Engineer: The target is an XRE family transcriptional regulator from Bacillaceae: MSINNFGRDIKALRTNRKIGSRELSRLIGKAETYISQLERGLIKKPDYDTAYDIVKHLGWDENKIEGILDKLYQIKSTERIAAEAAVANQNEARAAAIEEMWLQRQVDIDSDPVYLEKNRLTPDMINFESEWMQELIDKLEEQNEEIKMELSFNIEKNAKTFESVLNNLHSLLTSMRKDRKNFNFFVDLFKNDLSILSEESKDRILITIKEEVKKA

The starting minibinder is: GREMALDAFYQSDDDVHKSLQRMLRDDDGDLDPDDGAGLEDLAYRFGLIVIEEQKGFDSVDEADAYVR

Computed backbone of the complex, before any changes:
């Protein structure tokens, strides 16, 4: 987190717009030396409201300010701090609940001879597969909450675009506990590093997926 | 490279990015060299935001690592 980038960026932006540092200080309701001190690094971390007012007077679109201050300068709004803290608290509580679920599930599996016979798997194989799938689901739920938070703060219209994506991903992941074919499909797909695919390869794969989904 | 992020920045239609694009295009050498270098670094970082959104990264730092 480097305050040097914010102060230097503000100096360059205001100078190009021919706004004096004292004038900008007055516009944001601060002492006339405030902007000069910020630019020189004497003020190391402006609060969010002050940073917001600075860039607003430099002509930034109000819809973009909160996101840019967070992404480039790590200057977080009160709302974003609270949202991130809530996610962290949920993850901590979820981890504790998951540990208890694992313990109870182990007891249930060990106590249920019908489950063992029906699947023809050893208790160790069942426990390993179940634990692995739950851990994977939890990681993706955490990532989904972070994506929802960012969409909520940055691009509200994109939240609707990604809703079905998140729901469909969740549905596939939760089905893997009950359907070994879905488990094998997921594993075989993501064994490969999909991020290195060319645009052409990605397009061909997407076309095939759409065709197969239509047949279902 | 740094060139990828700058290309994304200059192609951006974002109103904040377009304002900076005009500043960089219209600079005829009146700016202090340190201020000019600061504006180009800001342009790079705006380009990283574009790449972060296009590629679905979780942070600008991840976009930076990808471009490098």
């Amino acid at each position: 987190m480097s305050i040097n980038n914010f102060g230097r960026d503000i100096k360059a932006l205001r100078t190009n717009r021919k706004i004096g540092s004292r004038e900008l200080s007055r516009l944001i309701g601060k002492a006339e030396t405030y902007i000069s001190q910020l630019e020189r690094g004497l003020i190391k971390k402006p609060d969010y409201d002050t940073a917001y007012d600075i860039v607003k007077h430099l002509g930034w679109d109000e819809n973009k300010i909160e996101g840019i201050l967070d992404k480039l300068y790590q200057i977080k709004s009160t709302e974003r701090i609270a949202a991130e803290a809530a996610v962290a608290n949920q993850n901590e509580a979820r981890a504790a609940a998951i540990e208890e679920m694992w313990l109870q599930r182990q007891v249930d599996i060990d106590s249920d001879p019908v489950y063992l016979e029906k699947n023809r798997l050893t208790p160790d194989m069942i426990n390993f597969e179940s634990e692995w799938m739950q851990e994977l689901i939890d990681k993706l739920e955490e990532q989904n909450e972070e994506i929802k938070m960012e969409l909520s703060f940055n691009i509200e219209k994109n939240a609707k675009t990604f809703e079905s994506v998140l729901n469909n991903l969740h549905s596939l992941l939760t089905s893997m506990r009950k359907d070994r074919k879905n488990f094998n499909f997921f594993v075989d797909l993501f064994k490969n590093d999909l991020s290195i695919l060319s645009e052409e390869s990605k397009d061909r794969i997407l076309i095939t997926i759409k065709e197969e989904v239509k047949k279902a | 490279g740094r060139e990828m992020a700058l290309d994304a920045f200059y192609q951006s239609d974002d109103d904040v990015h377009k304002s900076l694009q005009r500043m960089l295009r219209d600079d005829d050498g009146d700016l202090d060299p340190d201020d000019g270098a600061g504006l180009e670094d800001l342009a790079y970082r705006f380009g990283l935001i574009v790449i972060e959104e296009q590629k679905g990264f979780d942070s600008v730092d991840e976009a930076d690592a990808y471009v490098r």

Analyst: None of these binders has been made or assayed, so structures and outcomes alike are predictions.

Engineer: Is changing the binder's V to E at position 16 and E to V at 53 neutral for binding?

Analyst: No, it's predicted to be detrimental, so the start stays. Helix 2 gains a charge and helix 3 loses one, but neither design has a reliable placement on the target to explain the result.

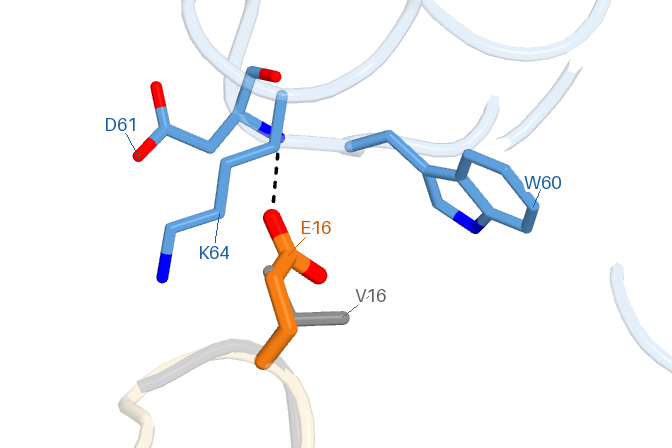
V to E at 16 near target W60, D61 and K64, binders overlaid, with the old side chain gray, the new orange and target residues blue. These views use one predicted model apiece and draw its polar contacts as dashes; the discussion ignores those that don't recur across predictions.

Engineer: What happens with L to F at position 20, D to Y at 41, R to Q at 45 and F to N at 46?

Analyst: Predicted binding gets weaker, and we keep the start. Helix 2 gains bulk, while helix 3 loses two charges and has its aromatic ring relocated. The contacts remain uncertain.

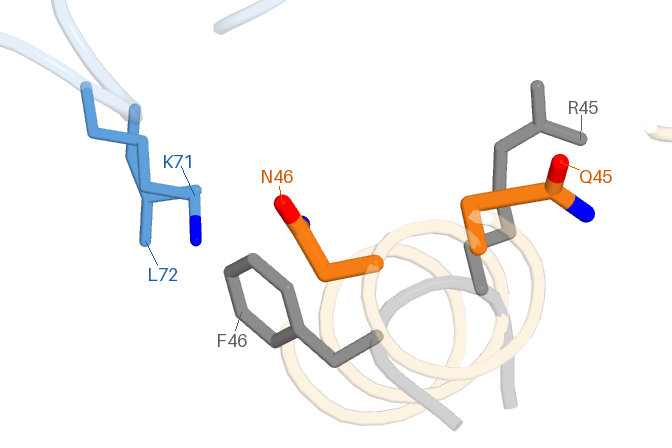
R to Q at 45 and F to N at 46, overlaid near target K71 and L72.

Engineer: Rate V to D at position 16 with I to M at 49: helps, hurts or neutral?

Analyst: Hurts, in the prediction, so both are dropped. Aspartate adds charge to helix 2 and methionine is a more flexible side chain for helix 3, but no dependable contacts point to a cause.

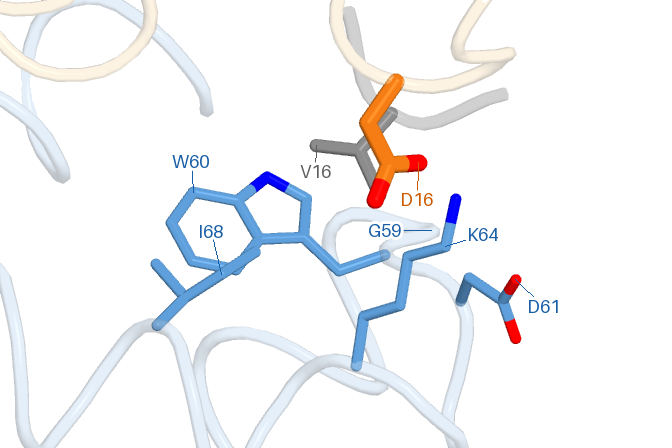
V to D at 16 near target W60, D61, K64 and I68.

Engineer: Is the binder worse than the start after D to S at position 41 and L to F at 42?

Analyst: Yes, it's expected to bind worse. Helix 3 loses an acid beside an enlarged hydrophobic residue, and how it meets the target is unresolved.

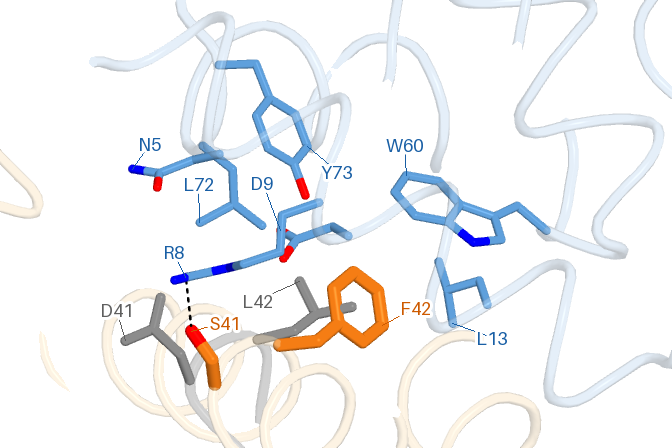
D to S at 41 and L to F at 42 near target R8, D9, L13 and L72.

Engineer: How does a design with L to M at position 39, F to L at 46, E to D at 53 and K to Q at 55 compare with the start?

Analyst: Its predicted affinity falls short. These fairly conservative helix 3 substitutions remove a ring and a positive charge, without yielding a trustworthy complex.

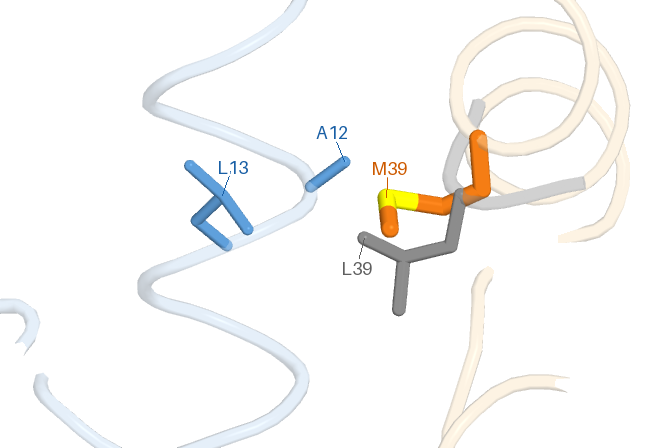
L to M at 39 near target A12 and L13.

Engineer: How do D to A at position 34 and F to P at 46 affect recognition?

Analyst: Modelled recognition suffers relative to the start. Proline may disrupt helix 3, where both sit, though that inference comes from chemistry alone.

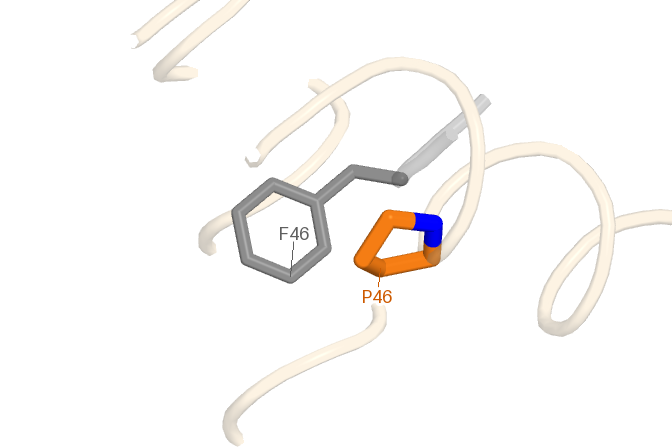
F to P at 46, overlaid, with no target residue close enough to draw.

Engineer: Is L to N at position 42 with R to W at 45 neutral?

Analyst: No, it's computed to be detrimental, and the start remains. Helix 3 trades a hydrophobic residue for an amide and a charge for a large ring, with no settled interface to interpret.

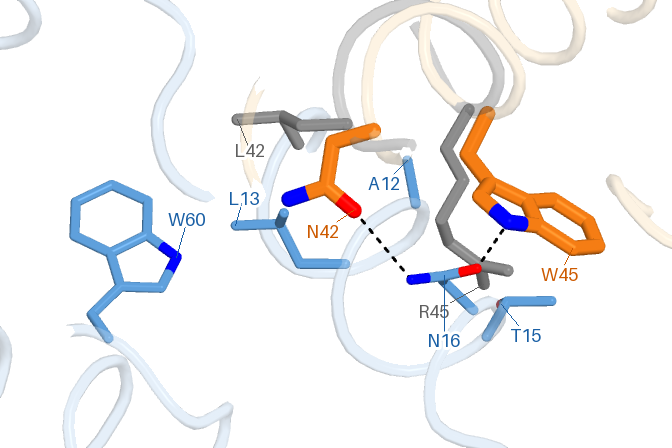
L to N at 42 and R to W at 45, overlaid near target L13, N16 and W60.

Engineer: What if we go with L to T at position 31 and I to Q at 49?

Analyst: Predicted binding is weaker than the start's. A loop residue and a helix 3 residue both turn polar, but their partners can't be assigned.

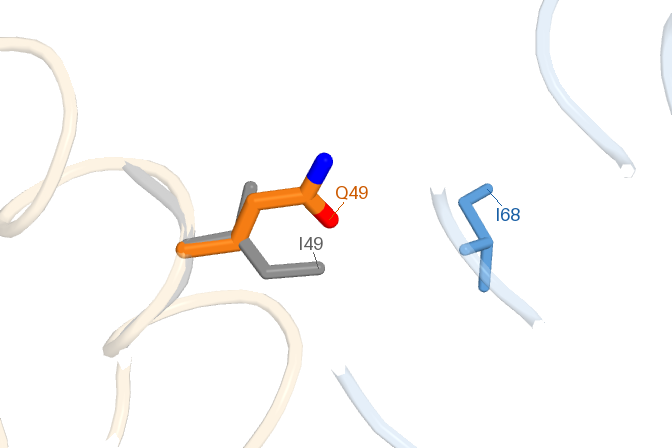
I to Q at 49, overlaid near target I68.

Engineer: Rate D to W at position 35, R to E at 45, F to L at 46 and K to H at 55.

Analyst: They hurt predicted binding, so none is kept. They alter size and charge along helix 3, including a reversal at 45, and the docking stays uncertain.

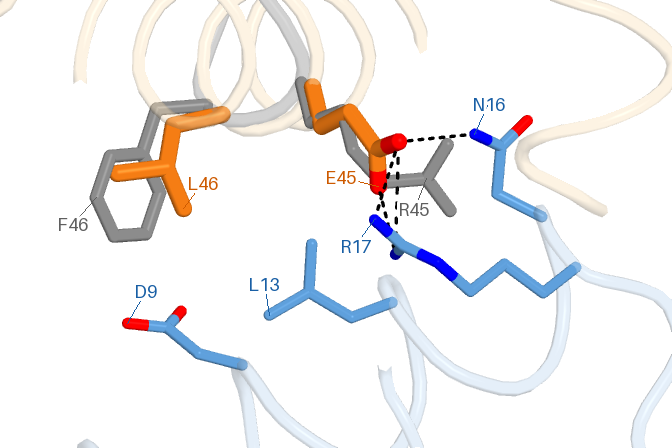
R to E at 45 and F to L at 46, overlaid near target D9, L13, N16 and R17.

Engineer: Is the binder worse after G to A at position 38 and E to D at 52?

Analyst: No, it's predicted to bind far better and becomes the best design so far. It now docks in a well-defined way, with A38 against target R8 and D52 forming a salt bridge to target K71. Both sit in helix 3, which alanine may steady better than flexible glycine, though neither substitution is isolated.

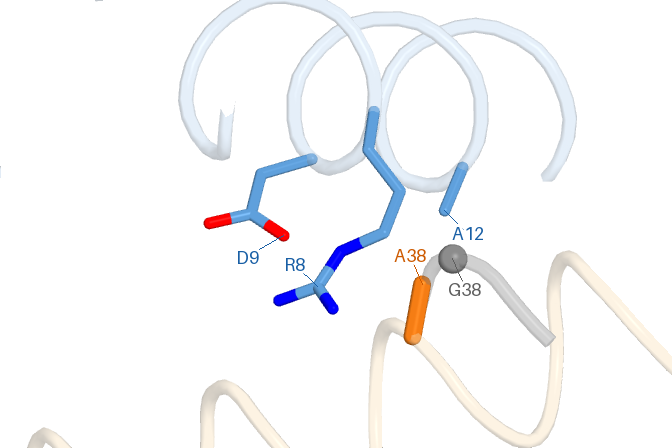
G to A at 38 near target R8, D9 and A12.

Engineer: How does adding A to L at position 5, V to L at 16, L to I at 31 and V to I at 60 compare with that design?

Analyst: It falls short in predicted affinity and is set aside. Binder V16 nestles against target W60, D61, K64 and I68, whereas leucine keeps only K64. Loop residue 31 goes from resting on target T15 and N16 to grazing N16. Residue 60, in helix 4, keeps target L72 but loses K71, and residue 5, in helix 1, has no lasting contact either way.

Elsewhere, binder L39 gains target N16, but binder D14 and M23 lose their packing with K64 and L13, respectively. Shape seems to matter beyond hydrophobicity.

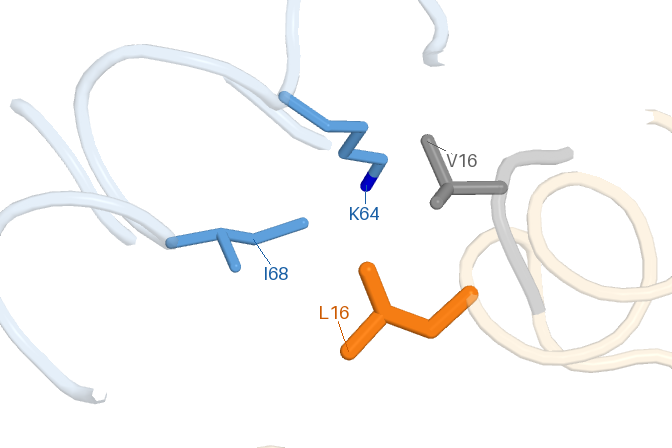
V to L at 16, overlaid near target K64 and I68.

Engineer: What do V to D at position 16 and D to T at 35 do to recognition?

Analyst: Predicted recognition suffers greatly, so neither is kept. The binder no longer has a clear placement. Aspartate probably suits the nonpolar surface of target W60 and I68 poorly, especially beside acidic D61. In helix 3, binder D35 lies against target A12 and forms a salt bridge with K11, which neutral threonine cannot replace. Either substitution could be responsible.

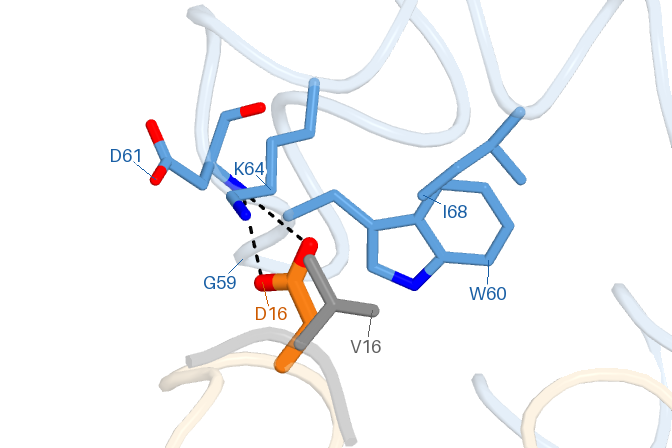
V to D at 16 near target W60, D61, K64 and I68.

Engineer: Are L to Q at position 31, I to M at 49, D to E at 52 and D to S at 58 neutral together?

Analyst: No, they're predicted to be beneficial, and all carry forward. Methionine keeps isoleucine's contacts with target K71 and L72 and also reaches I68. Glutamate, restored at 52, retains the K71 salt bridge and adds packing against that lysine. The longer side chains may fill this patch better. In the loops, Q31 only brushes target A12, T15 and N16, where leucine sits more firmly on the latter two, and S58 gains a faint contact with K71.

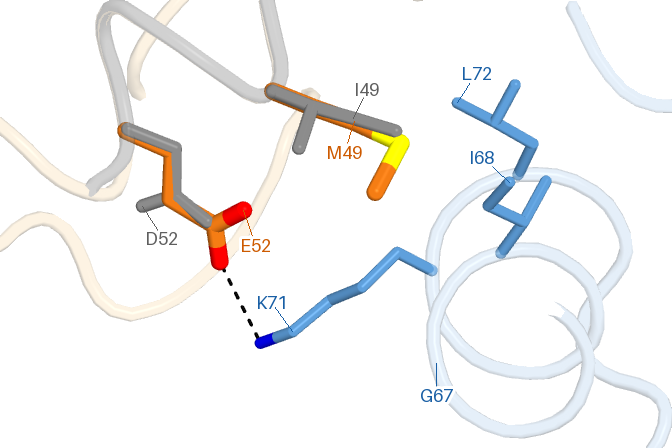
I to M at 49 and D to E at 52, overlaid near target I68, K71 and L72.

Engineer: What happens with G to R at position 36 and S to H at 58?

Analyst: Predicted binding improves, making this the best design so far. In helix 3, R36 skims target N16 where glycine has no steady partner, and binder D35 gains packing against target K11. Like serine, H58 merely grazes target K71. These small differences don't clearly explain the gain.

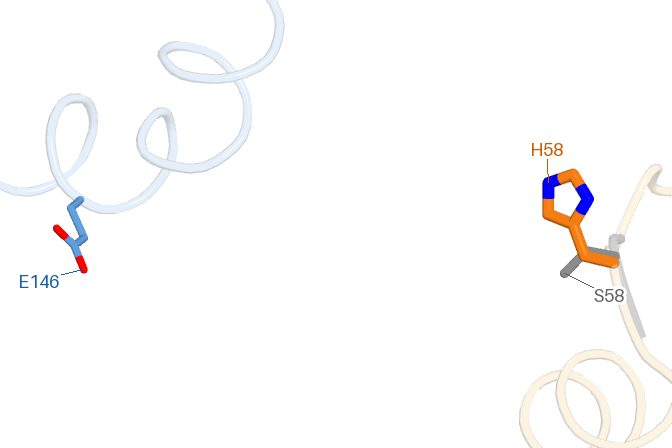
S to H at 58 near target E146.

Engineer: Rate R to I at position 45 with E to Q at 52.

Analyst: They hurt predicted binding badly and are dropped. Binder R45, despite lying near positive target R8, forms a salt bridge with target D9 and leans on L72. Isoleucine instead meets target L13 and N16, with the binder docked differently, while Q52 loses target K71. Removing two salt bridges from helix 3 plausibly lets it shift.

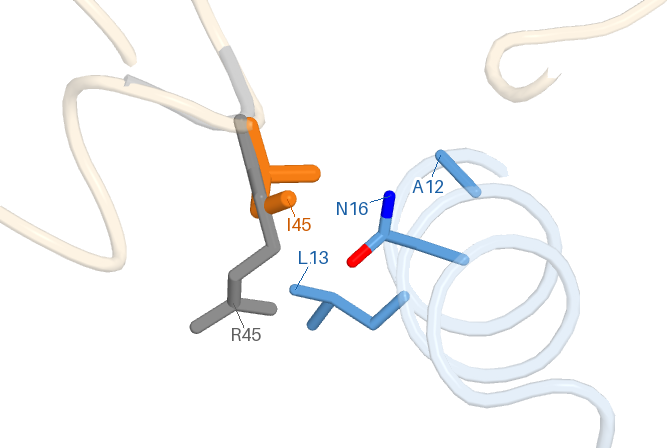
R to I at 45, overlaid near target A12, L13 and N16.

Engineer: Which design is best overall?

Analyst: The one with Q31, R36, A38, M49 and H58, predicted to bind far better than the start: GREMALDAFYQSDDDVHKSLQRMLRDDDGDQDPDDRAALEDLAYRFGLMVIEEQKGFHSVDEADAYVR

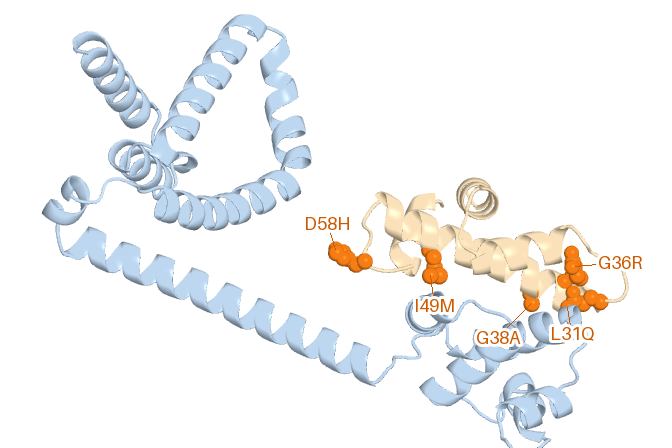
The final complex, target pale blue and binder pale orange, with side chains that differ from the start as orange spheres.

Engineer: What does this target want from a binder?

Analyst: The predictions favor a hydrophobic face. Binder V16, F46, M49 and V60 together cover target W60, I68 and L72, while binder M23, L39 and L42 gather around target L13, and small A38 fits against R8.

Complementary charges surround that face. Binder D14, D30, D35, D41 and E52 pair with target K64, K18, K11, R8 and K71, respectively, and binder R45 with target D9. In the final model, polar Q31 also hydrogen-bonds to target T15, N16 and the A12 backbone.

Substitutions always come in groups here, so individual effects are inferred. Still, the predictions argue against acids or leucine at 16, replacing the ring at 46, and removing the charges at 35, 45 and 52.